Antibody Substitutions Against a Mosquito NADH Dehydrogenase Subunit

The target is NADH dehydrogenase [ubiquinone] 1 alpha subcomplex subunit 2 from Culicidae: MRLSLLRAARLSPALKELRVHLCQTGEESKGVREFVSSQYAALKRDNPKLPILIRECSGVQPRLWARYEMGKEKSVSLTNAAAADVAKHIAQLGQ

The starting binder is an antibody Fv: VH: EVQLEESGGGLVTPGGSLRLSCAASGYAFGGRMESWVRQTPEKRLEWVAFIISIFNLISYPDTVKGRFTISRDDAKNTLYLQMSSLQSEDTAMYYCTRQVASNGYYWGRGTTLTVSS VL: QAVVTQESALTTSPGETVTLTCRSSTGAVTENHFVNWVQEKPDHLFTGLIGATSDRSAGVPVRFSGSLIGGKAALTITGAQTEDEAIYFCALDYVLHTVFGGGTKLTVL

In silico complex, binder last:
């Protein structure tokens, strides 16, 4: 990896794991599906050591989970979130 | 230790333009959310812009949309607020702010903008 | 549009526990609001105390804690000290915009 090409677009090393729960087809998860399809690859490329788990399940309410040191977790609802809202929440949890 | 220092404030007549700068030390801008916040003469705090670089996401309230532009220069580790079509209601102390993971919520010292004739 | 409401003033004494609250006009305050608490002291000195509802900033005394109580955000100062006399603002995240409360002036006698 060439350091001169490395973006300074990393989430905090304090963030140990992200989990995104969504429904494959439900309207409430539409923005989450849009985020995953358009932004996941770039996010993972910029944070290669960060586990980012995408969990699809029929009928699930979409939610974002963040895990930190010592088993601490935070979560936020993604119900009816637009793709930009999902991005903002990820940034806020990964600061 | 993170330090933020704003500059570029001053006295401007209505309709004028000005660029504010925020230099950071002890921390590199990028990948996270940076914001500009202002405190009005009435002591109200108002958010005026944020940028989330990892997702190329920028947002403004309706009160400044179309007149203010937030941007960054990564090589200089500097955040900017370009302001145009300034109005008397834009008179305020302007702060850059930065949330840093694991316990950082940093505010600069502020720079004053006065819009008057 | 959303209005964030705080007590205008509170008075406490050294050693007492005091709680400041922050209410949203849109309903209950939740983790999705990413509540920030900020302290203003004379000469426009702003210090961030709490982010993401309960995360204390580095260097902030442990007597400051943030929580959600009864559908409001709360900043609790356990064992207030005279240097805690200041104005305290909360900020709530409403998706792509942020709204600050009007601030609470805390007097410590």
């Amino acid at each position: 990896m060439r350091l001169s090409l490395l973006r300074a677009a990393r989430l905090s090393p304090a963030l140990k794991e992200l989990r995104v729960h969504l429904c494959q087809t439900g309207e409430e998860s539409k923005g989450v599906r849009e985020f995953v399809s358009s932004q996941y690859a770039a996010l993972k490329r910029d944070n290669p050591k960060l586990p980012i788990l995408i969990r699809e399940c029929s009928g699930v309410q979409p939610r974002l989970w963040a895990r930190y040191e010592m088993g601490k977790e935070k979560s936020v609802s993604l119900t009816n979130a637009a793709a930009a809202d999902v991005a903002k929440h990820i940034a806020q949890l990964g600061q | 230790e993170v330090q933020l220092e704003e500059s570029g404030g001053g006295l401007v007549t209505p309709g004028g333009s000005l660029r504010l700068s925020c230099a950071a030390s002890g921390y590199a801008f990028g990948g996270r959310m940076e914001s500009w916040v202002r405190q009005t003469p009435e002591k109200r705090l108002e958010w005026v812009a944020f940028i989330i670089s990892i997702f190329n996401l920028i947002s403004y309230p309706d009160t400044v949309k179309g007149r203010f532009t937030i941007s960054r220069d990564d090589a200089k580790n500097t955040l900017y607020l370009q302001m145009s079509s300034l109005q008397s209601e834009d008179t305020a102390m302007y702060y850059c702010t930065r949330q840093v993971a694991s316990n950082g919520y940093y505010w600069g010292r502020g720079t004053t903008l006065t819009v008057s004739s | 549009q959303a209005v964030v409401t705080q007590e205008s003033a509170l008075t406490t004494s050294p050693g007492e526990t005091v709680t400041l609250t922050c209410r949203s006009s849109t309903g209950a305050v939740t983790e999705n609001h990413f509540v920030n608490w900020v302290q203003e002291k004379p000469d426009h000195l702003f210090t961030g105390l709490i982010g993401a509802t309960s995360d204390r900033s580095a260097g902030v005394p442990v007597r400051f804690s943030g929580s959600l109580i009864g559908g409001k955000a709360a900043l609790t100062i356990t064992g207030a000290q005279t240097e805690d006399e200041a104005i305290y603002f909360c900020a709530l995240d409403y998706v792509l915009h942020t709204v600050f409360g009007g601030g609470t002036k805390l007097t410590v006698l």

The site centers on the target's A84–L93 helix, together with the K74–S77 strand, F35, L43 and the R7–S12 stretch. Binder residues are marked HC (heavy chain) or LC (light chain) and numbered sequentially along each chain; unmarked residues are the target's. All structures and binding effects are computed, with none tested experimentally. Each variant is compared with the parent, the best design so far, which changes only when a variant improves on it.

LC N32, in CDR-L1, lies against V76 and S77 and hydrogen-bonds to the S77 backbone. What does LC N32I do?

Prediction: Binding is reduced. Isoleucine keeps only the V76 contact. Although LC E31 picks up a bond to S77, the strand probably prefers an amide at this position.

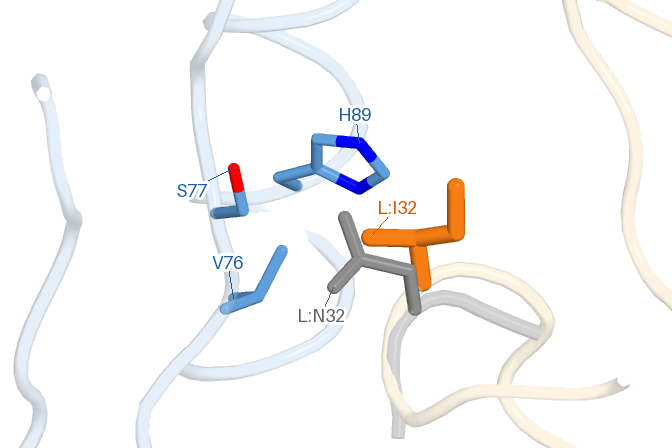
LC N32I near V76, S77 and H89, with the old side chain gray, the new one orange and target residues blue. Throughout, dashed lines are the polar contacts of just the one model drawn; the discussion ignores those that don't recur across predictions.

HC L57 in CDR-H2 grazes A84 and K88, and HC V100 in CDR-H3 grazes Q95. How does HC L57V + V100P fare?

Prediction: Binding is essentially unchanged. The valine brushes A87 and the proline Q95, so both positions stay peripheral.

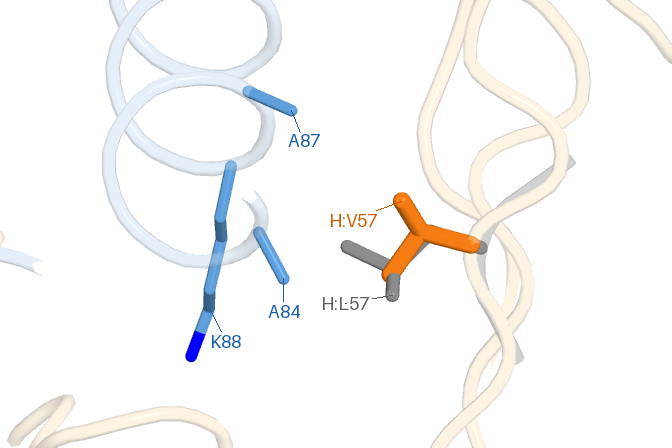
HC L57V beside A84, A87 and K88.

What if HC L57M alone replaces that lightly engaged leucine?

Prediction: The effect is neutral. Methionine settles against K88, but one flexible hydrophobic side chain seems to serve about as well as another.

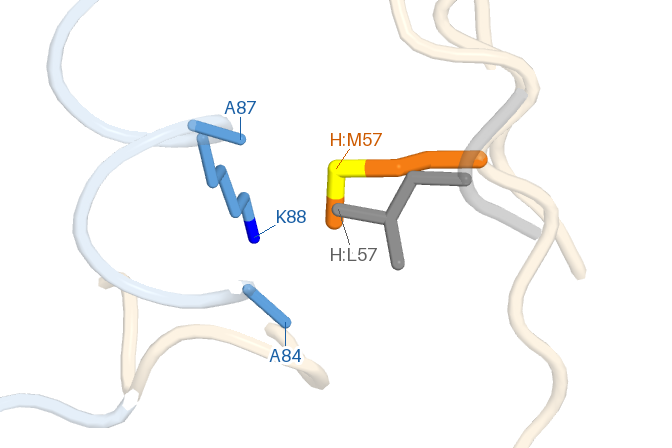
HC L57M with A84, A87 and K88.

LC F34 in CDR-L1 rests on V76, H89, Q92 and L93, while LC D55 in CDR-L2 forms a salt bridge with K74. What follows from LC F34Y + D55E?

Prediction: Affinity holds about level. Tyrosine hydrogen-bonds to H89 but leaves V76, and glutamate pairs with both K72 and K74. Keeping the ring and the charge may preserve what matters.

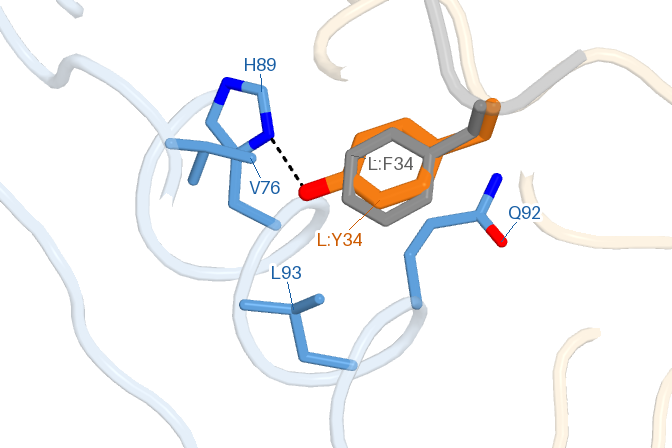
LC F34Y among V76, H89, Q92 and L93.

LC V95 in CDR-L3 contacts D85, and its backbone hydrogen-bonds to K88. What is the effect of LC V95W?

Prediction: Binding is improved, and this variant becomes the parent. Tryptophan retains both interactions and reaches A81 and H89, while LC L96 now lies against A84 and K88. Broader coverage of the helix is the likely benefit.

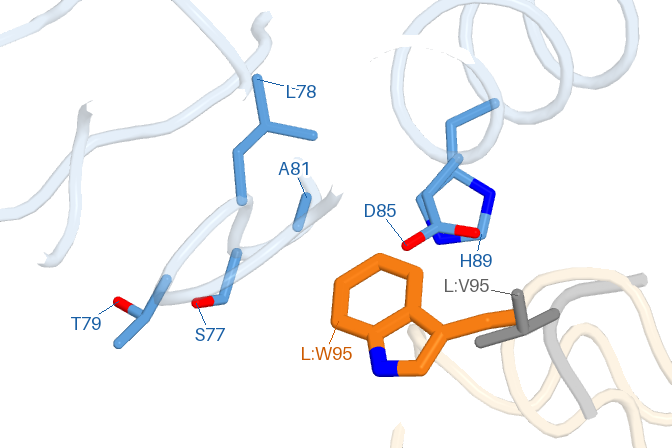
LC V95W near A81, D85 and H89.

HC I54 in CDR-H2 touches A9, L11 and A91. How does HC I54L compare?

Prediction: Binding stays about the same. Leucine gives up A91 but keeps A9 and L11, a nonpolar patch that apparently accepts either shape.

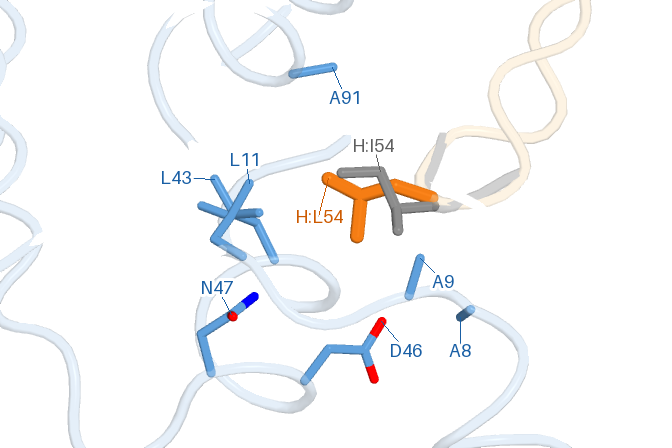
HC I54L with A9, L11 and A91.

With HC I54 on that patch and LC F34 on V76, H89, Q92 and L93, what does HC I54A + LC F34W do?

Prediction: Affinity falls. Alanine reaches only A9, and tryptophan keeps only Q92 and L93. One may be too small and the other too bulky, but their effects cannot be separated.

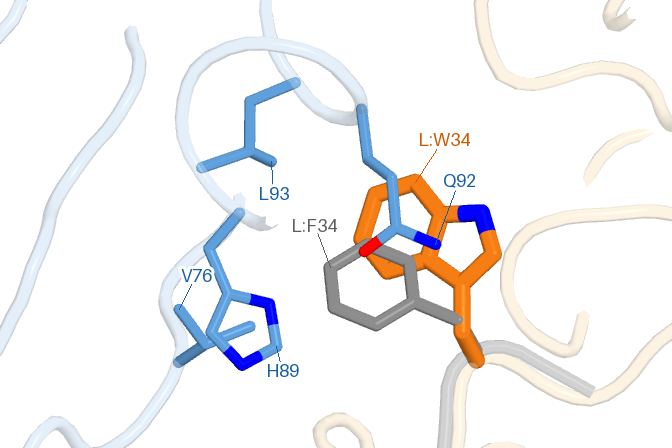
LC F34W beside V76, H89, Q92 and L93.

HC F55 in CDR-H2 nestles among F35, L43, A87, I90 and A91. LC N32 binds the strand, and LC W95 covers A81, D85 and H89. What comes of HC F55D + LC N32F + LC W95Q?

Prediction: The variant is far less likely to bind, by the model, and has no reliable pose. Putting a charge in a hydrophobic pocket is a plausible cause, though the strand-binding amide and the tryptophan also disappear.

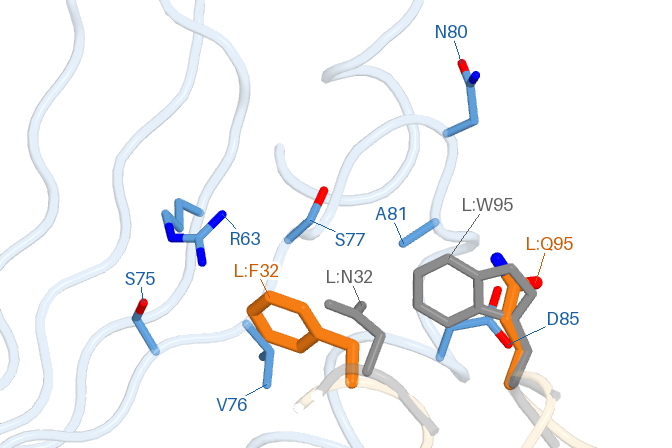
LC W95Q and LC N32F overlaid on the parent's pose, near V76, S77, A81 and D85.

HC G31 in CDR-H1 has no consistent contact, HC F55 fills its pocket, and LC D55 pairs with K72 and K74. How does HC G31Q + HC F55D + LC D55N fare?

Prediction: Binding is sharply reduced. The antibody docks differently, with HC D55 bonded to Y40, HC Q31 grazing E56, and LC N55 brushing C57 and S58. Losing both the pocket's ring and the salt bridges probably undermines the original pose.

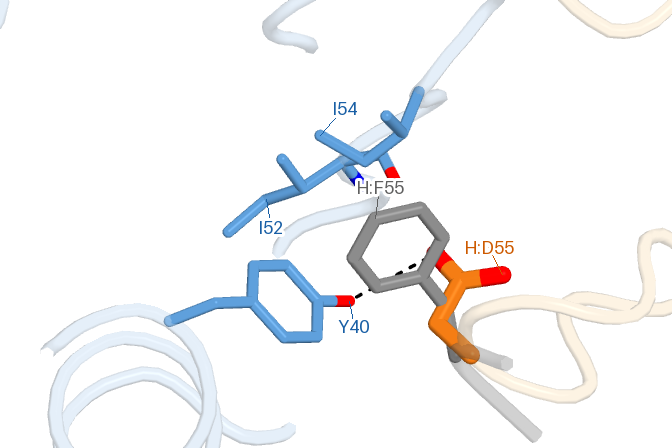
HC F55D near the target's Y40, I52 and I54, with the parent overlaid on the variant's pose.

HC G31 lacks a steady partner, HC S53 in CDR-H2 skims A8, and LC F34 spans strand and helix. What about HC G31W + HC S53L + LC F34S?

Prediction: The effect is strongly negative, and no dependable pose emerges. The enlarged HC side chains may crowd the interface, while serine cannot cover what the ring does.

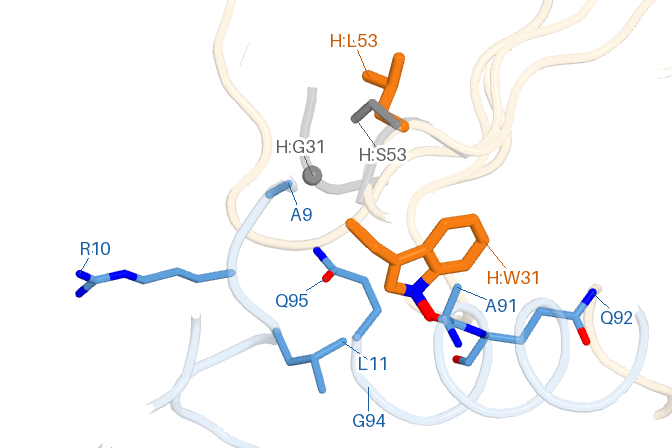
HC G31W and HC S53L near A9, R10, L11 and Q95.

HC A28 in CDR-H1 makes no lasting contact, HC A101 in CDR-H3 brushes Q95, and LC A52 in CDR-L2 brushes K74. What does HC A28E + HC A101K + LC A52Q do?

Prediction: Affinity rises, and all three substitutions enter the parent. LC Q52 hydrogen-bonds to the Q92 backbone and, through its own backbone, to K74. HC K101 lies on Y68 and Q95, albeit near the like-charged K74, and HC E28 grazes R7. Longer side chains may bridge gaps the alanines leave, but none can be credited alone.

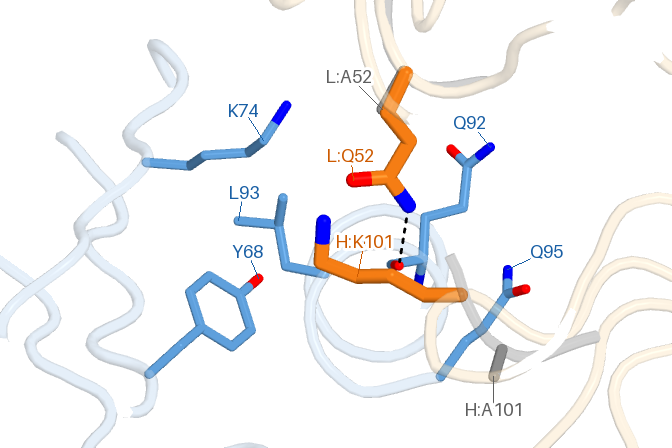
HC A101K and LC A52Q with Y68, K74, Q92 and Q95.

LC F34 still contacts V76, H89, Q92 and L93, and LC W95 covers A81, D85 and H89. What is the result of LC F34H + W95K?

Prediction: The effect is positive, and both are carried forward. Histidine hydrogen-bonds to H89 while staying on Q92 and L93. Lysine lies against D85 and keeps the backbone bond to K88, and LC Q52 gains a further bond to Q92. A compact polar ring and a positive charge near an acid may both help.

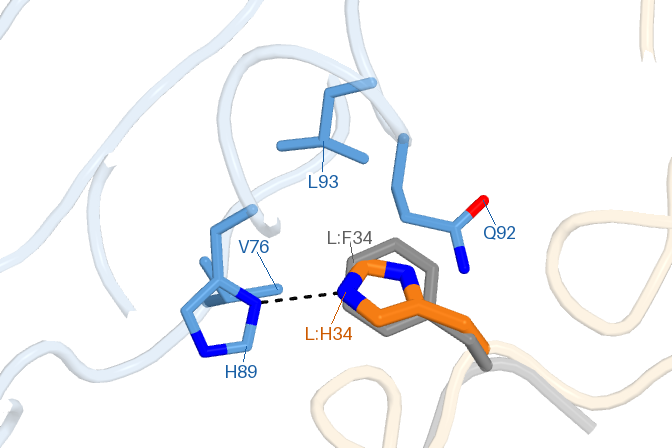
LC F34H among V76, H89, Q92 and L93.

HC L57 now rests on K88, while LC N32 touches V76, S77 and H89 and bonds to the S77 backbone. How does HC L57G + LC N32H compare?

Prediction: Affinity falls steeply. Glycine has no stable contact, and the pose shifts, with histidine bonding to H89 and the T79 backbone instead of S77. HC F55 also loses I90. Either substitution could be responsible for the slip.

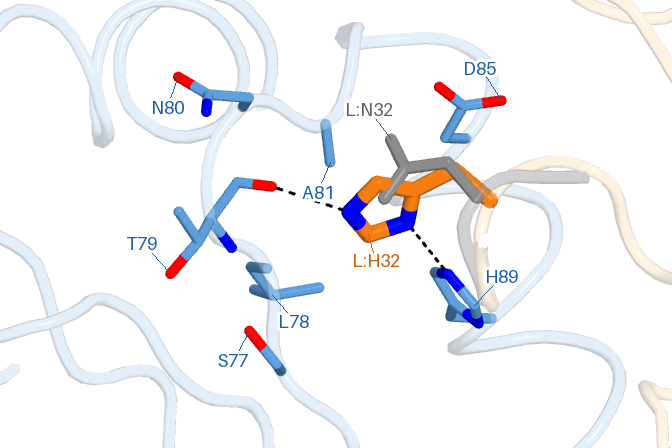
LC N32H near S77, T79, D85 and H89, with the parent overlaid on the variant's pose.

HC R32 in CDR-H1 only skims A8 in this parent. What does HC R32K do?

Prediction: Binding is effectively unchanged. Lysine meets S12 and Q95, and HC Q99 bonds to Q95, but these contacts at the rim seem to add little.

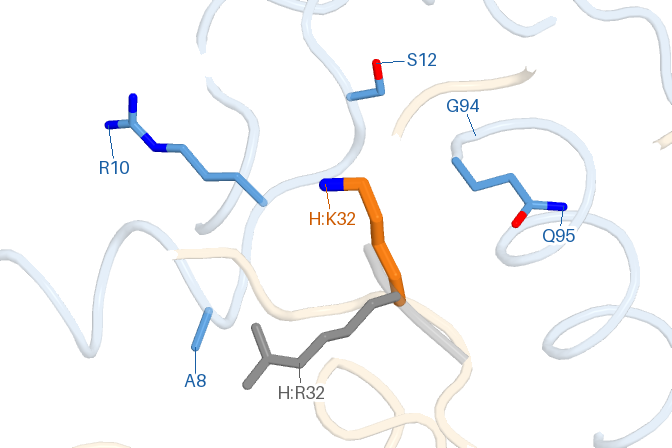
HC R32K with A8, S12 and Q95.

LC L96 in CDR-L3 leans on A84 and K88. What is the effect of LC L96D?

Prediction: Binding is reduced. Aspartate leaves A84 and hardly reaches K88, forming no salt bridge. This spot probably needs nonpolar contact with the alanine and the lysine's hydrocarbon stem.

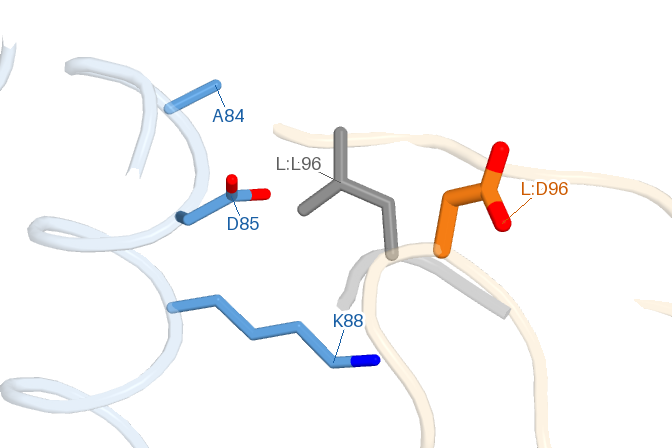
LC L96D beside A84, D85 and K88.

HC E28 makes glancing contact with R7. How does HC E28N fare?

Prediction: Affinity is about the same. Asparagine grazes L6 instead, suggesting that the negative charge contributes little.

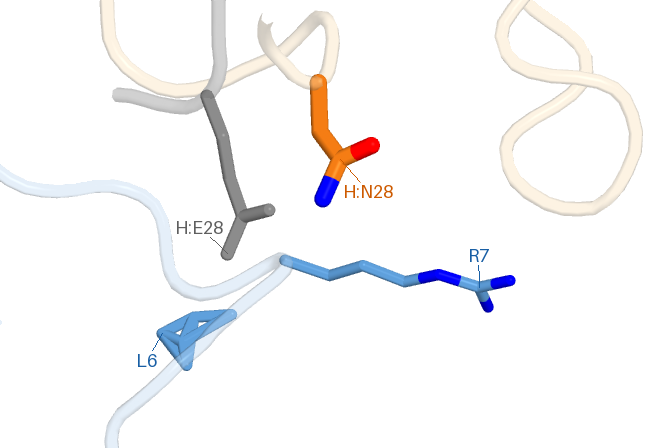
HC E28N near L6 and R7.

The best design combines HC A28E + A101K with LC F34H + A52Q + V95K, and its predicted binding is greatly improved over the start: VH: EVQLEESGGGLVTPGGSLRLSCAASGYEFGGRMESWVRQTPEKRLEWVAFIISIFNLISYPDTVKGRFTISRDDAKNTLYLQMSSLQSEDTAMYYCTRQVKSNGYYWGRGTTLTVSS VL: QAVVTQESALTTSPGETVTLTCRSSTGAVTENHHVNWVQEKPDHLFTGLIGQTSDRSAGVPVRFSGSLIGGKAALTITGAQTEDEAIYFCALDYKLHTVFGGGTKLTVL

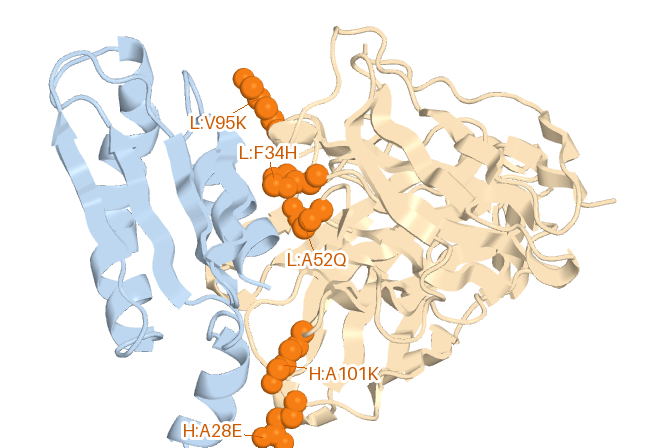
The final complex, with the target pale blue, the binder pale orange and side chains that differ from the start as orange spheres.

On the heavy chain, the predictions favor a hydrophobic CDR-H2. HC F55 fills the pocket formed by F35, L43, A87, I90 and A91, and isoleucine or leucine at HC 54 covers A9 and L11. K88 is a hub for both chains, flanked by HC M33, F50, I52 and L57 and LC L96, and salt-bridged to LC D93.

On the light chain, they favor asparagine at LC 32 for the S77 backbone, a modest ring such as histidine at LC 34 for H89, glutamine at LC 52 for Q92, and an acid at LC 55 for K74. At LC 95, tryptophan beats valine, and lysine does better still when paired with LC H34. HC 28 and HC 32 tolerate the similar polar residues tried.

The predictions argue against LC N32I and LC L96D individually. Aspartate at HC 55, tryptophan or serine at LC 34, and stripping back the side chain at HC 54 or HC 57 also look unfavorable, though these appear only in combinations.